Client: The target is bacterial tail protein X: MTQAYLEHITKPGERWDLIAYRYYGNAKLLHHILKANPNMLCNPDRPVPLILEPGITLRIPVLEQAQIEAVRLPPWKQGAT

The starting antibody Fv is: VH: QVQLVQSGAEVKKPGSSVKVSCKASGGTDIIYYISWVRQAPGQGLEWMGWILVMLDITNYAQKFQGRVIITADESSNTAYMELNSLKSEDTAVYYCAKHTVLNDDYYSPGSYEIKQIWGQGTMVTVSS VL: DIVLTQTPLSLPVSLGDQASISCRSSQSLLDSDGNNYLHWYLQKPGQSPKLLIYKASNRASGVPDRFSGSGSGTDFTLKISRVEAEDLGVYFCSQSLNDNSKTFGAGTKLELK

Modelled complex:
């Protein structure tokens, strides 16, 4: 069986983390959405903007409850000093 | 604070392969690349390729296509560059660099900074 | 491949001088997003390269304000308003316009007269 996906069409001012919060109840899960939309990733010198342009179609992977409950801290906050 | 530590210098014979490691310590990036750049003695910089670690997506410079393999082990925070069919022209210092794709500043996303951290370099000498 | 041509290849200076290094691209580096994907690096003797300026004019974190970048399209300039001893080394421009094609200029050695 393949991974199930929902479709999300962005509106002005939407953020990756807030879209993750909308679909998963947890902003820390945004990396699942980024992984599902690899066409948004270009090259090492182009950081992905947190705010998305409107009208972009994103694939939102359907996560199992165990995946949603496993996250504690956002990965980007761990180890920062 | 965040450091990339590369494996030690190597001496190789023509026709052999080398695999250089690049271990990240102290980093917590969400989405990042590891790129590889080399510098022959007394020469400029030459890009070899990159890996987008979380997605295991690679891109290689045309010059190295077919000879280079870039991999990563996210669980150990280590990337690898393997260069095959070595020639004397491959004698160089090999650098890895970590490129943060998603920075941690939620509040200024349209003004994001390109952040890069470089390893110390690994000398690879190819001689017969 | 996009060719970057740096001038001069060697730039002798006295401490306190203003320095200016040019980078010319064989193709426009201006992307449809409005950014120029031209970057500047410094490599001090015995060290790895270090990013100074990204996207033509933005200083990387920790880079003093005596460094500035300018230009658009095919012509770019790095300026150092007052050269200090720690600024000595080789300066490279680099382009990353396309995903699979990153190139570097040949370098400009900034050295004491």
């Amino acid at each position: 069986m393949t991974q199930a996906y929902l479709e999300h069409i962005t509106k002005p001012g939407e953020r990756w983390d807030l879209i993750a919060y909308r679909y998963y109840g947890n902003a820390k899960l945004l990396h699942h959405i980024l992984k599902a939309n690899p066409n948004m990733l270009c090259n090492p010198d182009r950081p992905v903007p947190l705010i998305l342009e409107p009208g972009i179609t994103l694939r939102i992977p359907v996560l199992e409850q165990a995946q949603i409950e496993a996250v504690r801290l956002p990965p980007w906050k761990q180890g920062a000093t | 604070q965040v450091q990339l530590v590369q494996s030690g210098a190597e001496v190789k014979k023509p026709g052999s392969s080398v695999k250089v490691s690049c271990k990240a310590s102290g980093g917590t990036d969400i989405i990042y690349y590891i790129s590889w750049v080399r510098q022959a003695p007394g020469q400029g910089l030459e890009w070899m390729g990159w890996i987008l670690v979380m997605l295991d997506i690679t891109n290689y410079a045309q010059k190295f296509q077919g000879r280079v393999i870039i991999t990563a082990d996210e669980s150990s925070n280590t990337a690898y560059m393997e260069l095959n069919s070595l020639k004397s022209e491959d004698t160089a210092v090999y650098y890895c660099a970590k490129h943060t794709v998603l920075n941690d500043d939620y509040y200024s996303p349209g003004s994001y900074e390109i952040k890069q951290i470089w390893g110390q370099g690994t000398m690879v000498t190819v001689s017969s | 491949d996009i060719v970057l041509t740096q001038t001069p290849l060697s730039l002798p200076v006295s401490l306190g001088d203003q320095a200016s290094i040019s980078c010319r691209s064989s193709q426009s580096l201006l992307d449809s997003d409005g950014n120029n994907y031209l970057h500047w690096y410094l490599q001090k003797p015995g060290q790895s390269p270090k990013l100074l300026i990204y996207k033509a004019s933005n200083r990387a974190s920790g880079v003093p304000d005596r460094f500035s970048g300018s230009g658009s399209g095919t012509d770019f300039t790095l300026k150092i308003s007052r050269v200090e001893a720690e600024d000595l080394g080789v300066y490279f421009c680099s382009q990353s316009l396309n995903d699979n094609s990153k190139t570097f200029g040949a370098g400009t050695k900034l050295e004491l007269k």

Consultant: All structures and outcomes here are computed predictions, with nothing measured in a laboratory.

Client: Numbering each chain sequentially, what happens with arginine in place of light Tyr37 and alanine in place of light Lys102?

Consultant: Predicted affinity falls sharply. In the starting design, light Tyr37 rests against target Arg46, and light Lys102 forms a salt bridge with target Asp45. The mutant cannot be placed reliably. Putting a positive charge beside Arg46 and removing one from beside Asp45 could both hurt.

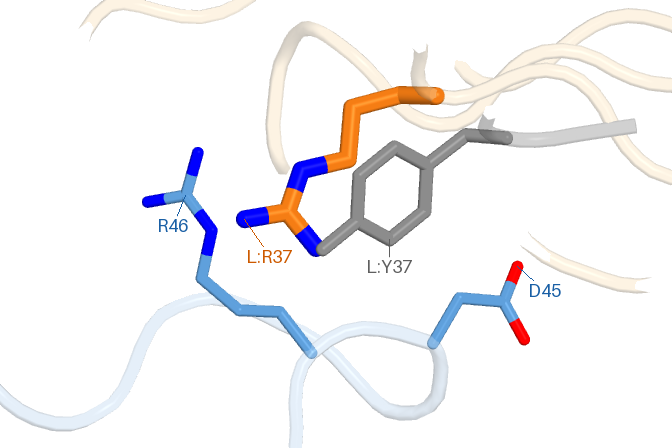
Arginine in place of light Tyr37 near target Asp45 and Arg46, with the old side chain gray, the new one orange and target residues blue. Here and below, any dashes link polar atoms that lie close in one sampled model; a bond that most other predictions lack is treated as absent in the text.

Client: What about histidine in place of heavy Tyr33 and tyrosine in place of heavy Leu52?

Consultant: The calculation strongly disfavors the pair. Heavy Tyr33 lies against target Asn43 and Pro44 and hydrogen-bonds to the Asn43 backbone, while heavy Leu52 meets target Leu41. No dependable pose emerges, so I can only infer that the smaller ring, the bulkier neighbor or both spoil the fit.

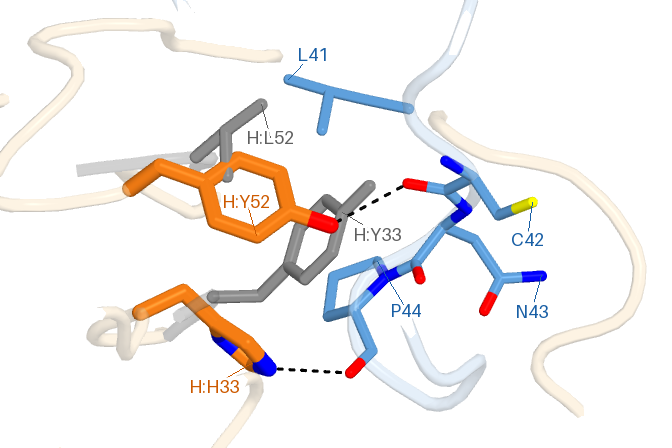
Histidine in place of heavy Tyr33 and tyrosine in place of heavy Leu52, beside target Leu41 through Pro44.

Client: And arginine in place of heavy His99, with lysine in place of heavy Ile114?

Consultant: Predicted affinity rises, making this the parent, the design that further mutations build on. Heavy Arg99 keeps histidine's contact with target Pro44 and adds a salt bridge to target Asp45. Heavy Lys114 has no stable partner, whereas isoleucine touched target Asp45 and Pro47. The new charge pair is a plausible cause, though neither mutation is tested alone.

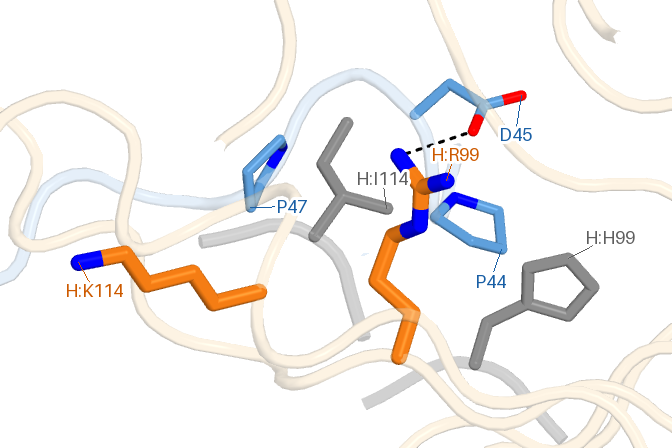
Arginine in place of heavy His99 and lysine in place of heavy Ile114, with target Pro44, Asp45 and Pro47.

Client: How about serine in place of heavy Thr100 and glutamine in place of heavy Tyr112?

Consultant: This design is favored by the calculation, and both mutations carry forward. Heavy position 100 only grazes target Pro47 either way. Glutamine gives up tyrosine's contact with Pro47 and its hydrogen bond to the target Pro44 backbone. Among other rearrangements, heavy Glu113 now meets Pro47, but the contacts do not clearly explain the gain.

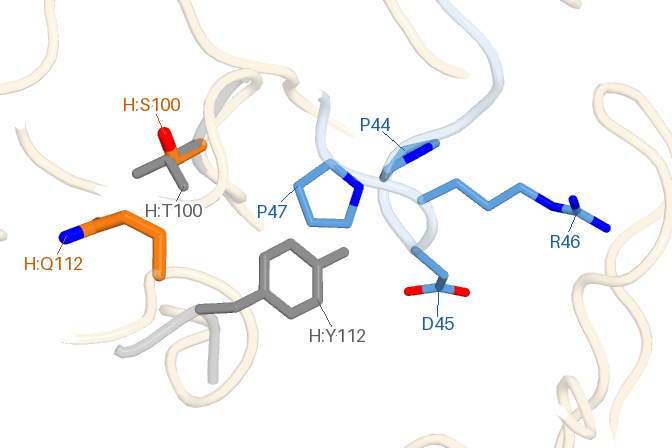
Serine in place of heavy Thr100 and glutamine in place of heavy Tyr112, near target Pro44 through Pro47.

Client: What does arginine in place of light Lys102 do?

Consultant: It is predicted to impair binding. The salt bridge to target Asp45 survives, but light His39 loses touch with that aspartate, and heavy Met54 and Leu55 leave target His31. Charge alone seems insufficient here, perhaps because arginine's broader tip fits less well.

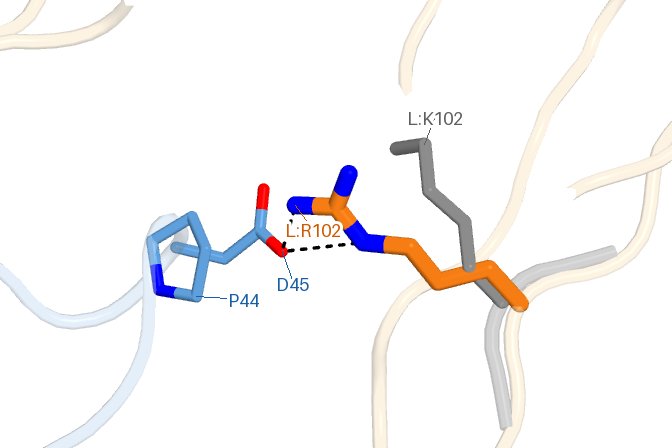
Arginine in place of light Lys102 near target Pro44 and Asp45, with the old binder overlaid on the new pose.

Client: And phenylalanine in place of heavy Asn103?

Consultant: Predicted affinity falls. The backbone hydrogen bond with target Val48 remains, and the ring trades asparagine's contact with target Pro47 for target Trp16, Leu30, Pro49 and Leu50. That looks like a good hydrophobic match, so the contacts leave this loss unexplained.

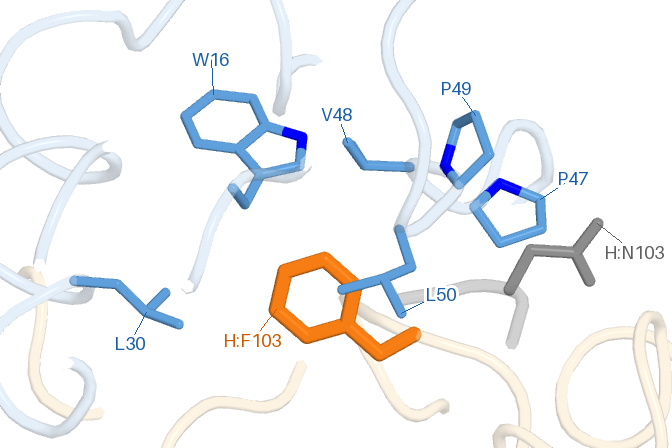
Phenylalanine in place of heavy Asn103, with target Trp16, Leu30 and Pro47 through Leu50.

Client: What about isoleucine in place of heavy Tyr33 and threonine in place of heavy Ile57?

Consultant: They are strongly disfavored by the calculation, with no trustworthy pose. In the parent, heavy Tyr33 sits against target Asn43 and Pro44, while heavy Ile57 merely brushes target Leu41. Losing the aromatic ring is the likelier problem, although the pairing prevents a firm assignment.

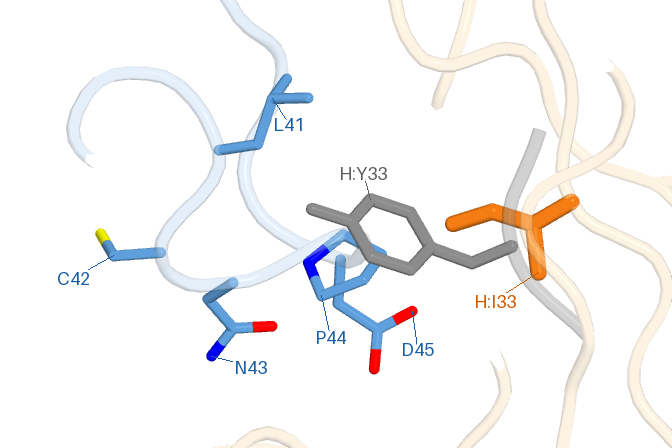
Isoleucine in place of heavy Tyr33, beside target Leu41 through Asp45.

Client: Suppose we put methionine in place of heavy Leu55 and leucine in place of heavy Glu113?

Consultant: Predicted affinity falls, and the pose shifts. Heavy Leu55 touches target His31, Leu34 and Lys35, with a backbone hydrogen bond to Lys35. Methionine loses that bond and lies against target Lys35, Pro38 and Leu41. Heavy Leu113 keeps the contact with target Pro47 but also meets target Asp45, whose charge may be poorly served by a nonpolar neighbor.

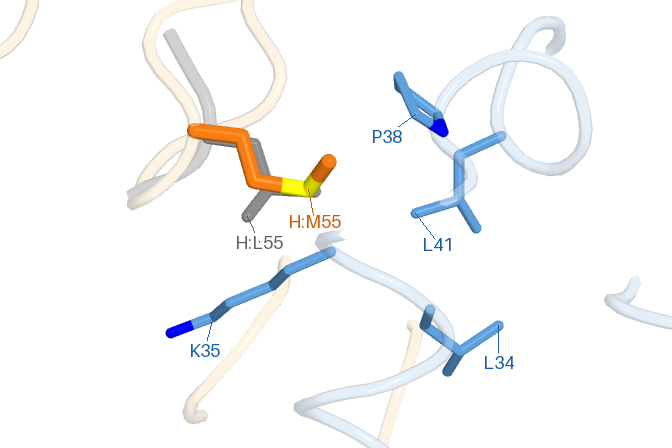
Methionine in place of heavy Leu55 near target Leu34, Lys35, Pro38 and Leu41, with the old binder overlaid on the new pose.

Client: And threonine in place of heavy Met54, with valine in place of heavy Glu113?

Consultant: These are predicted to impair binding greatly. Heavy Met54 reaches target His31, whereas threonine only skims target Lys35. Valine retains little of glutamate's contact with target Pro47. Both replacements are shorter and branch near the backbone, so lost reach may be the cause.

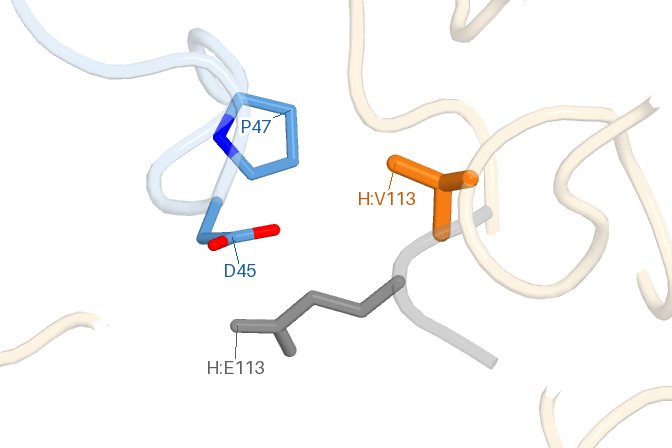
Valine in place of heavy Glu113, with target Asp45 and Pro47.

Client: What of alanine in place of heavy Leu55 and serine in place of heavy Leu102?

Consultant: Predicted affinity falls steeply. Alanine keeps target His31 but loses Leu34 and Lys35. Serine gives up leucine's contact with target Val48 and hardly reaches target Leu50. The backbone hydrogen bond between heavy Val101 and target Val48 also disappears. Shrinking both leucines probably removes too much hydrophobic surface.

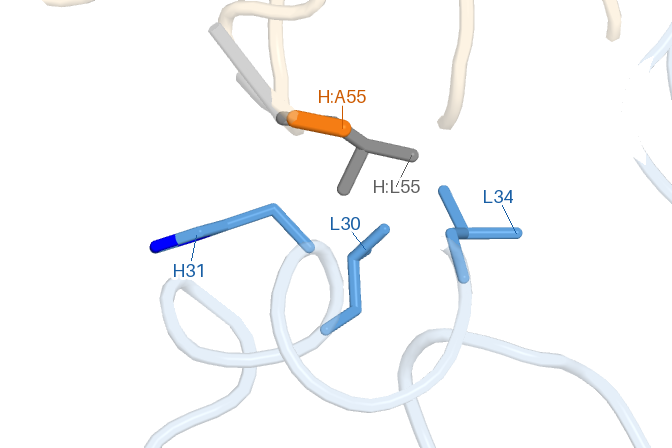
Alanine in place of heavy Leu55 near target Leu30, His31 and Leu34, with the old binder overlaid on the new pose.

Client: How does lysine in place of heavy Leu52 fare?

Consultant: The calculation strongly disfavors it. Lysine touches target Leu41 just as leucine does, but light Asp99 loses its hydrogen bond and packing with target Asn43. The likely cost is holding a charge against a hydrophobic side chain.

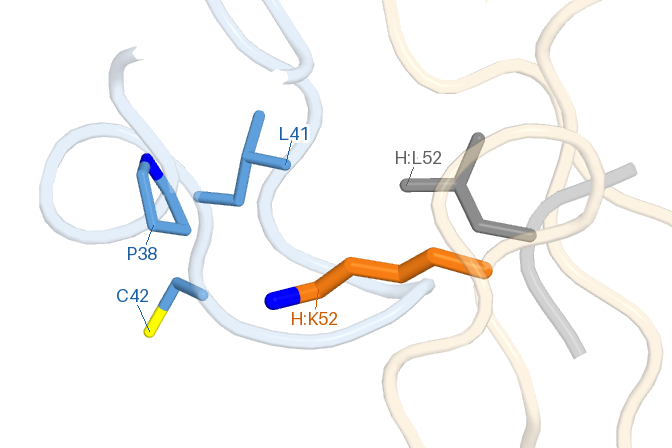
Lysine in place of heavy Leu52, with target Pro38, Leu41 and Cys42.

Client: And asparagine in place of light Asp31?

Consultant: Predicted affinity is essentially unchanged, so the parent keeps aspartate. The salt bridge to target Arg46 fades to a glancing contact, while light Tyr37 gains a hydrogen bond to that arginine, which may compensate.

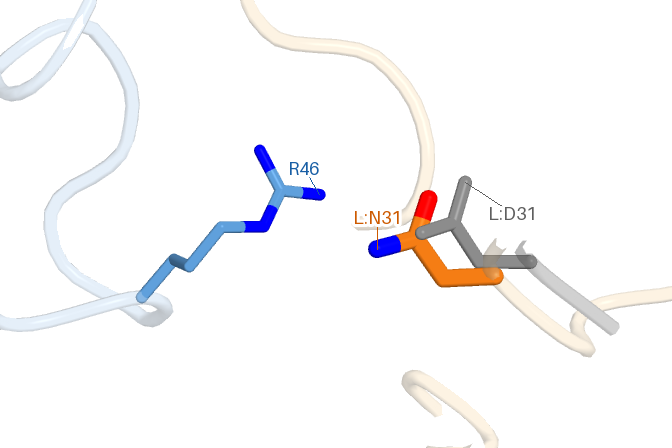
Asparagine in place of light Asp31, beside target Arg46.

Client: What about tryptophan in place of heavy Met54 and isoleucine in place of heavy Leu55?

Consultant: This design is predicted to improve binding and becomes the parent. Where methionine met only target His31, tryptophan spans His31, His32 and Lys35 on the target helix. Heavy Ile55 keeps only the packing against Lys35, while heavy Ile30 gains target His31 and heavy Val101 gains target Leu34. The broad ring may cover this helix better, though the two mutations share the result.

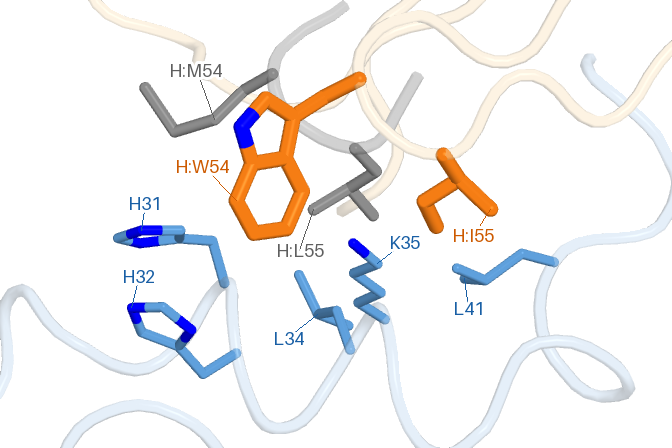
Tryptophan in place of heavy Met54 and isoleucine in place of heavy Leu55, with target His31, His32, Leu34, Lys35 and Leu41.

Client: And isoleucine in place of heavy Trp54?

Consultant: Predicted affinity falls. Isoleucine holds target His31 but loses His32 and Lys35, and heavy Val101 leaves target Leu34. This single mutation supports the inference that tryptophan's breadth matters.

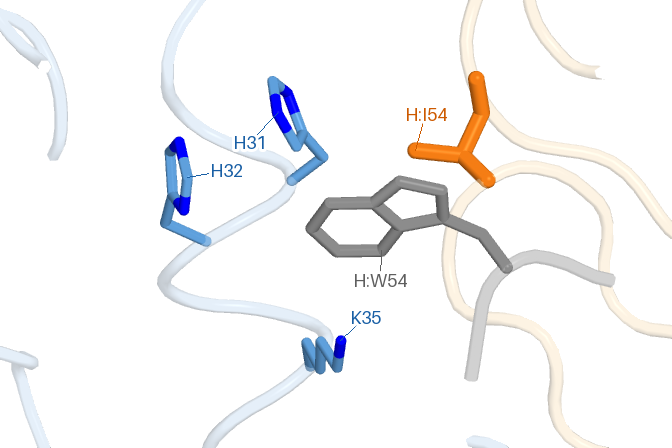
Isoleucine in place of heavy Trp54, with target His31, His32 and Lys35.

Client: What happens with isoleucine in place of heavy Glu113 and glutamate in place of light Asp31?

Consultant: The pair is strongly disfavored by the calculation. Light Glu31 preserves the salt bridge to target Arg46, while heavy position 113 switches from target Pro47 to Asp45. Heavy Asn103 and Asp104 also lose target Pro49 and Leu50, respectively. A nonpolar group beside Asp45 is again suspect, but the longer light-chain acid could contribute.

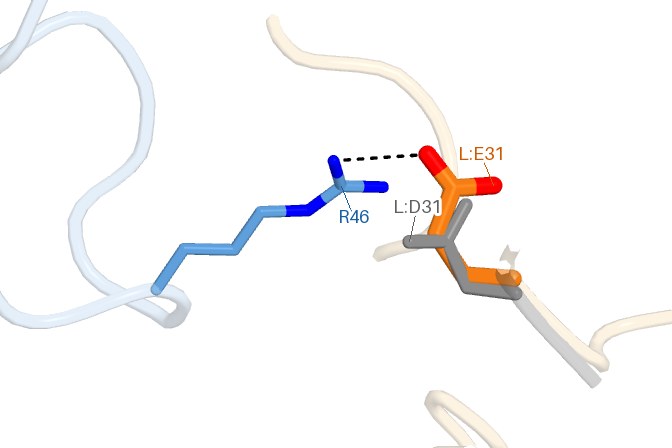
Glutamate in place of light Asp31, beside target Arg46.

Client: How about glutamate in place of heavy Ile30 and tryptophan in place of heavy Arg99?

Consultant: Predicted affinity falls sharply, and the complex cannot be modelled reliably. In the parent, heavy Ile30 touches target His31, and heavy Arg99 meets target Pro44 and pairs with Asp45. Tryptophan cannot supply that salt bridge and may crowd the site, while glutamate's share is unknown.

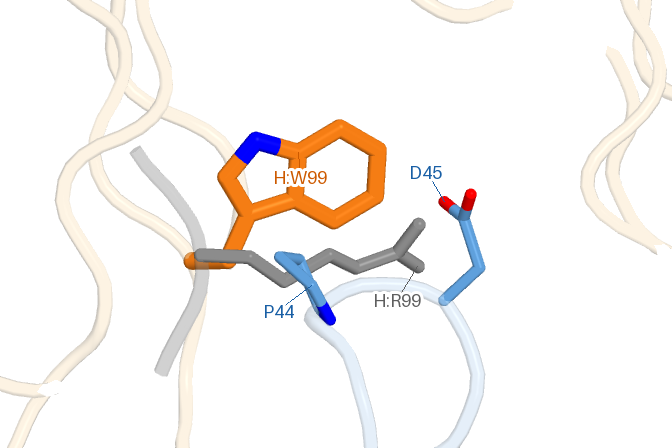
Tryptophan in place of heavy Arg99, with target Pro44 and Asp45.

Client: And glutamate in place of heavy Leu102?

Consultant: That is predicted to impair binding severely. Leucine nestles against target Trp16 and Val48, whereas the glutamate design has no credible pose. This hydrophobic patch probably cannot repay the cost of stripping water from a carboxylate.

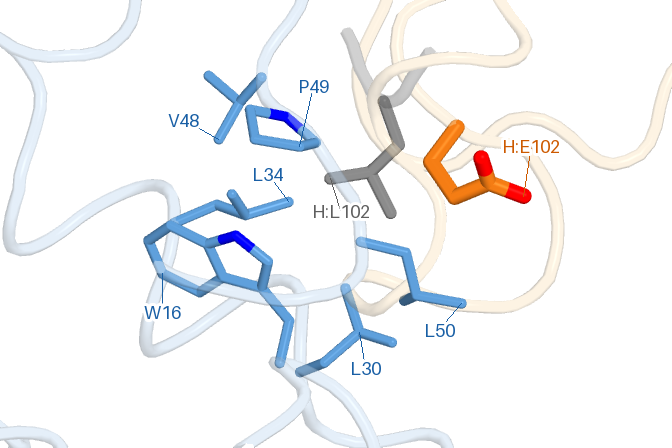
Glutamate in place of heavy Leu102, overlaid on the parent's pose near target Trp16, Leu30, Leu34 and Val48 through Leu50.

Client: What does lysine in place of heavy Ile57 do?

Consultant: Predicted affinity rises, and the mutation is kept. Isoleucine simply rests against target Pro38, whereas lysine hydrogen-bonds to the backbone of target Pro38 and Leu41. Its amino group plausibly suits the carbonyl oxygens exposed at the end of this helix. Heavy Tyr33 also gains a hydrogen bond to the target Asn43 backbone.

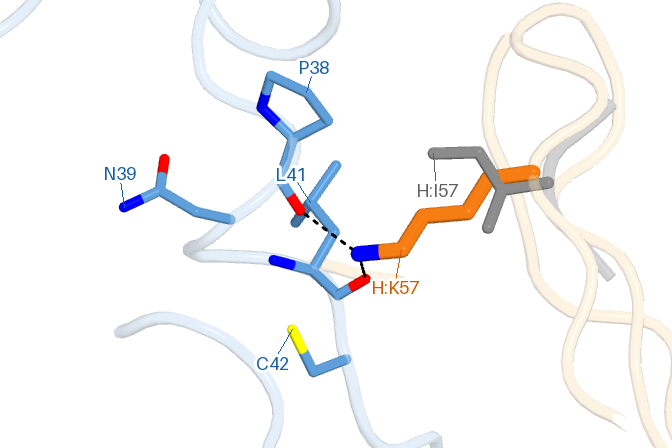
Lysine in place of heavy Ile57, with target Pro38, Asn39, Leu41 and Cys42.

Client: Which design is best overall?

Consultant: The one with heavy Lys57, whose predicted binding is far better than the starting design's. It also carries heavy Trp54, Ile55, Arg99, Ser100, Gln112 and Lys114, with the light chain unchanged.

Its sequence is: VH: QVQLVQSGAEVKKPGSSVKVSCKASGGTDIIYYISWVRQAPGQGLEWMGWILVWIDKTNYAQKFQGRVIITADESSNTAYMELNSLKSEDTAVYYCAKRSVLNDDYYSPGSQEKKQIWGQGTMVTVSS VL: DIVLTQTPLSLPVSLGDQASISCRSSQSLLDSDGNNYLHWYLQKPGQSPKLLIYKASNRASGVPDRFSGSGSGTDFTLKISRVEAEDLGVYFCSQSLNDNSKTFGAGTKLELK

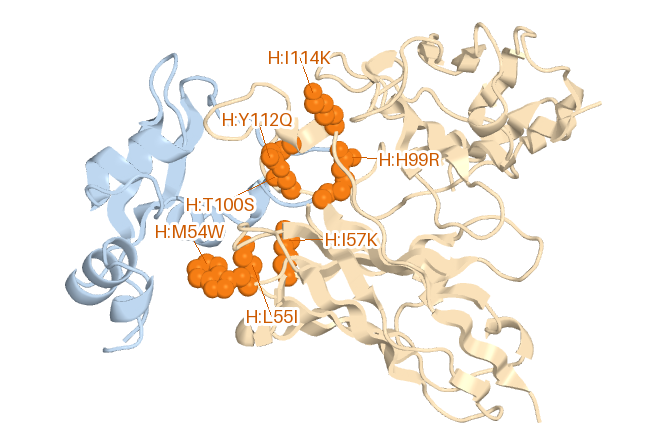
The whole final complex, with the target pale blue, the binder pale orange and side chains that differ from the start as orange spheres.

Client: So what does this target want from a binder?

Consultant: The predictions favor complementary charges around the target's loop. Target Asp45 pairs with heavy Arg99 and light Lys102, where lysine is preferred to arginine. Target Arg46 is surrounded by light Tyr37, Asp31, Asp33 and Asp99, although asparagine is tolerated at light position 31.

They also favor aromatic and nonpolar cover on either side: heavy Tyr33 and Trp50 against target Pro44, heavy Leu52 against target Leu41, heavy Leu102 against target Trp16 and Val48, and broad heavy Trp54 across the helix bearing target His31. Hydrogen bonds to the target backbone complete the fit, from heavy Lys57 at the helix end and from the backbones of heavy Val101 and Asn103 at target Val48.

The predictions argue against lysine at heavy position 52, glutamate at heavy 102 and phenylalanine at heavy 103. Replacing heavy Tyr33 or Glu113 also looks risky, though that evidence comes only from paired mutations. Overall, they favor charge where it finds a polar partner and fits, and hydrophobic side chains where the target is nonpolar.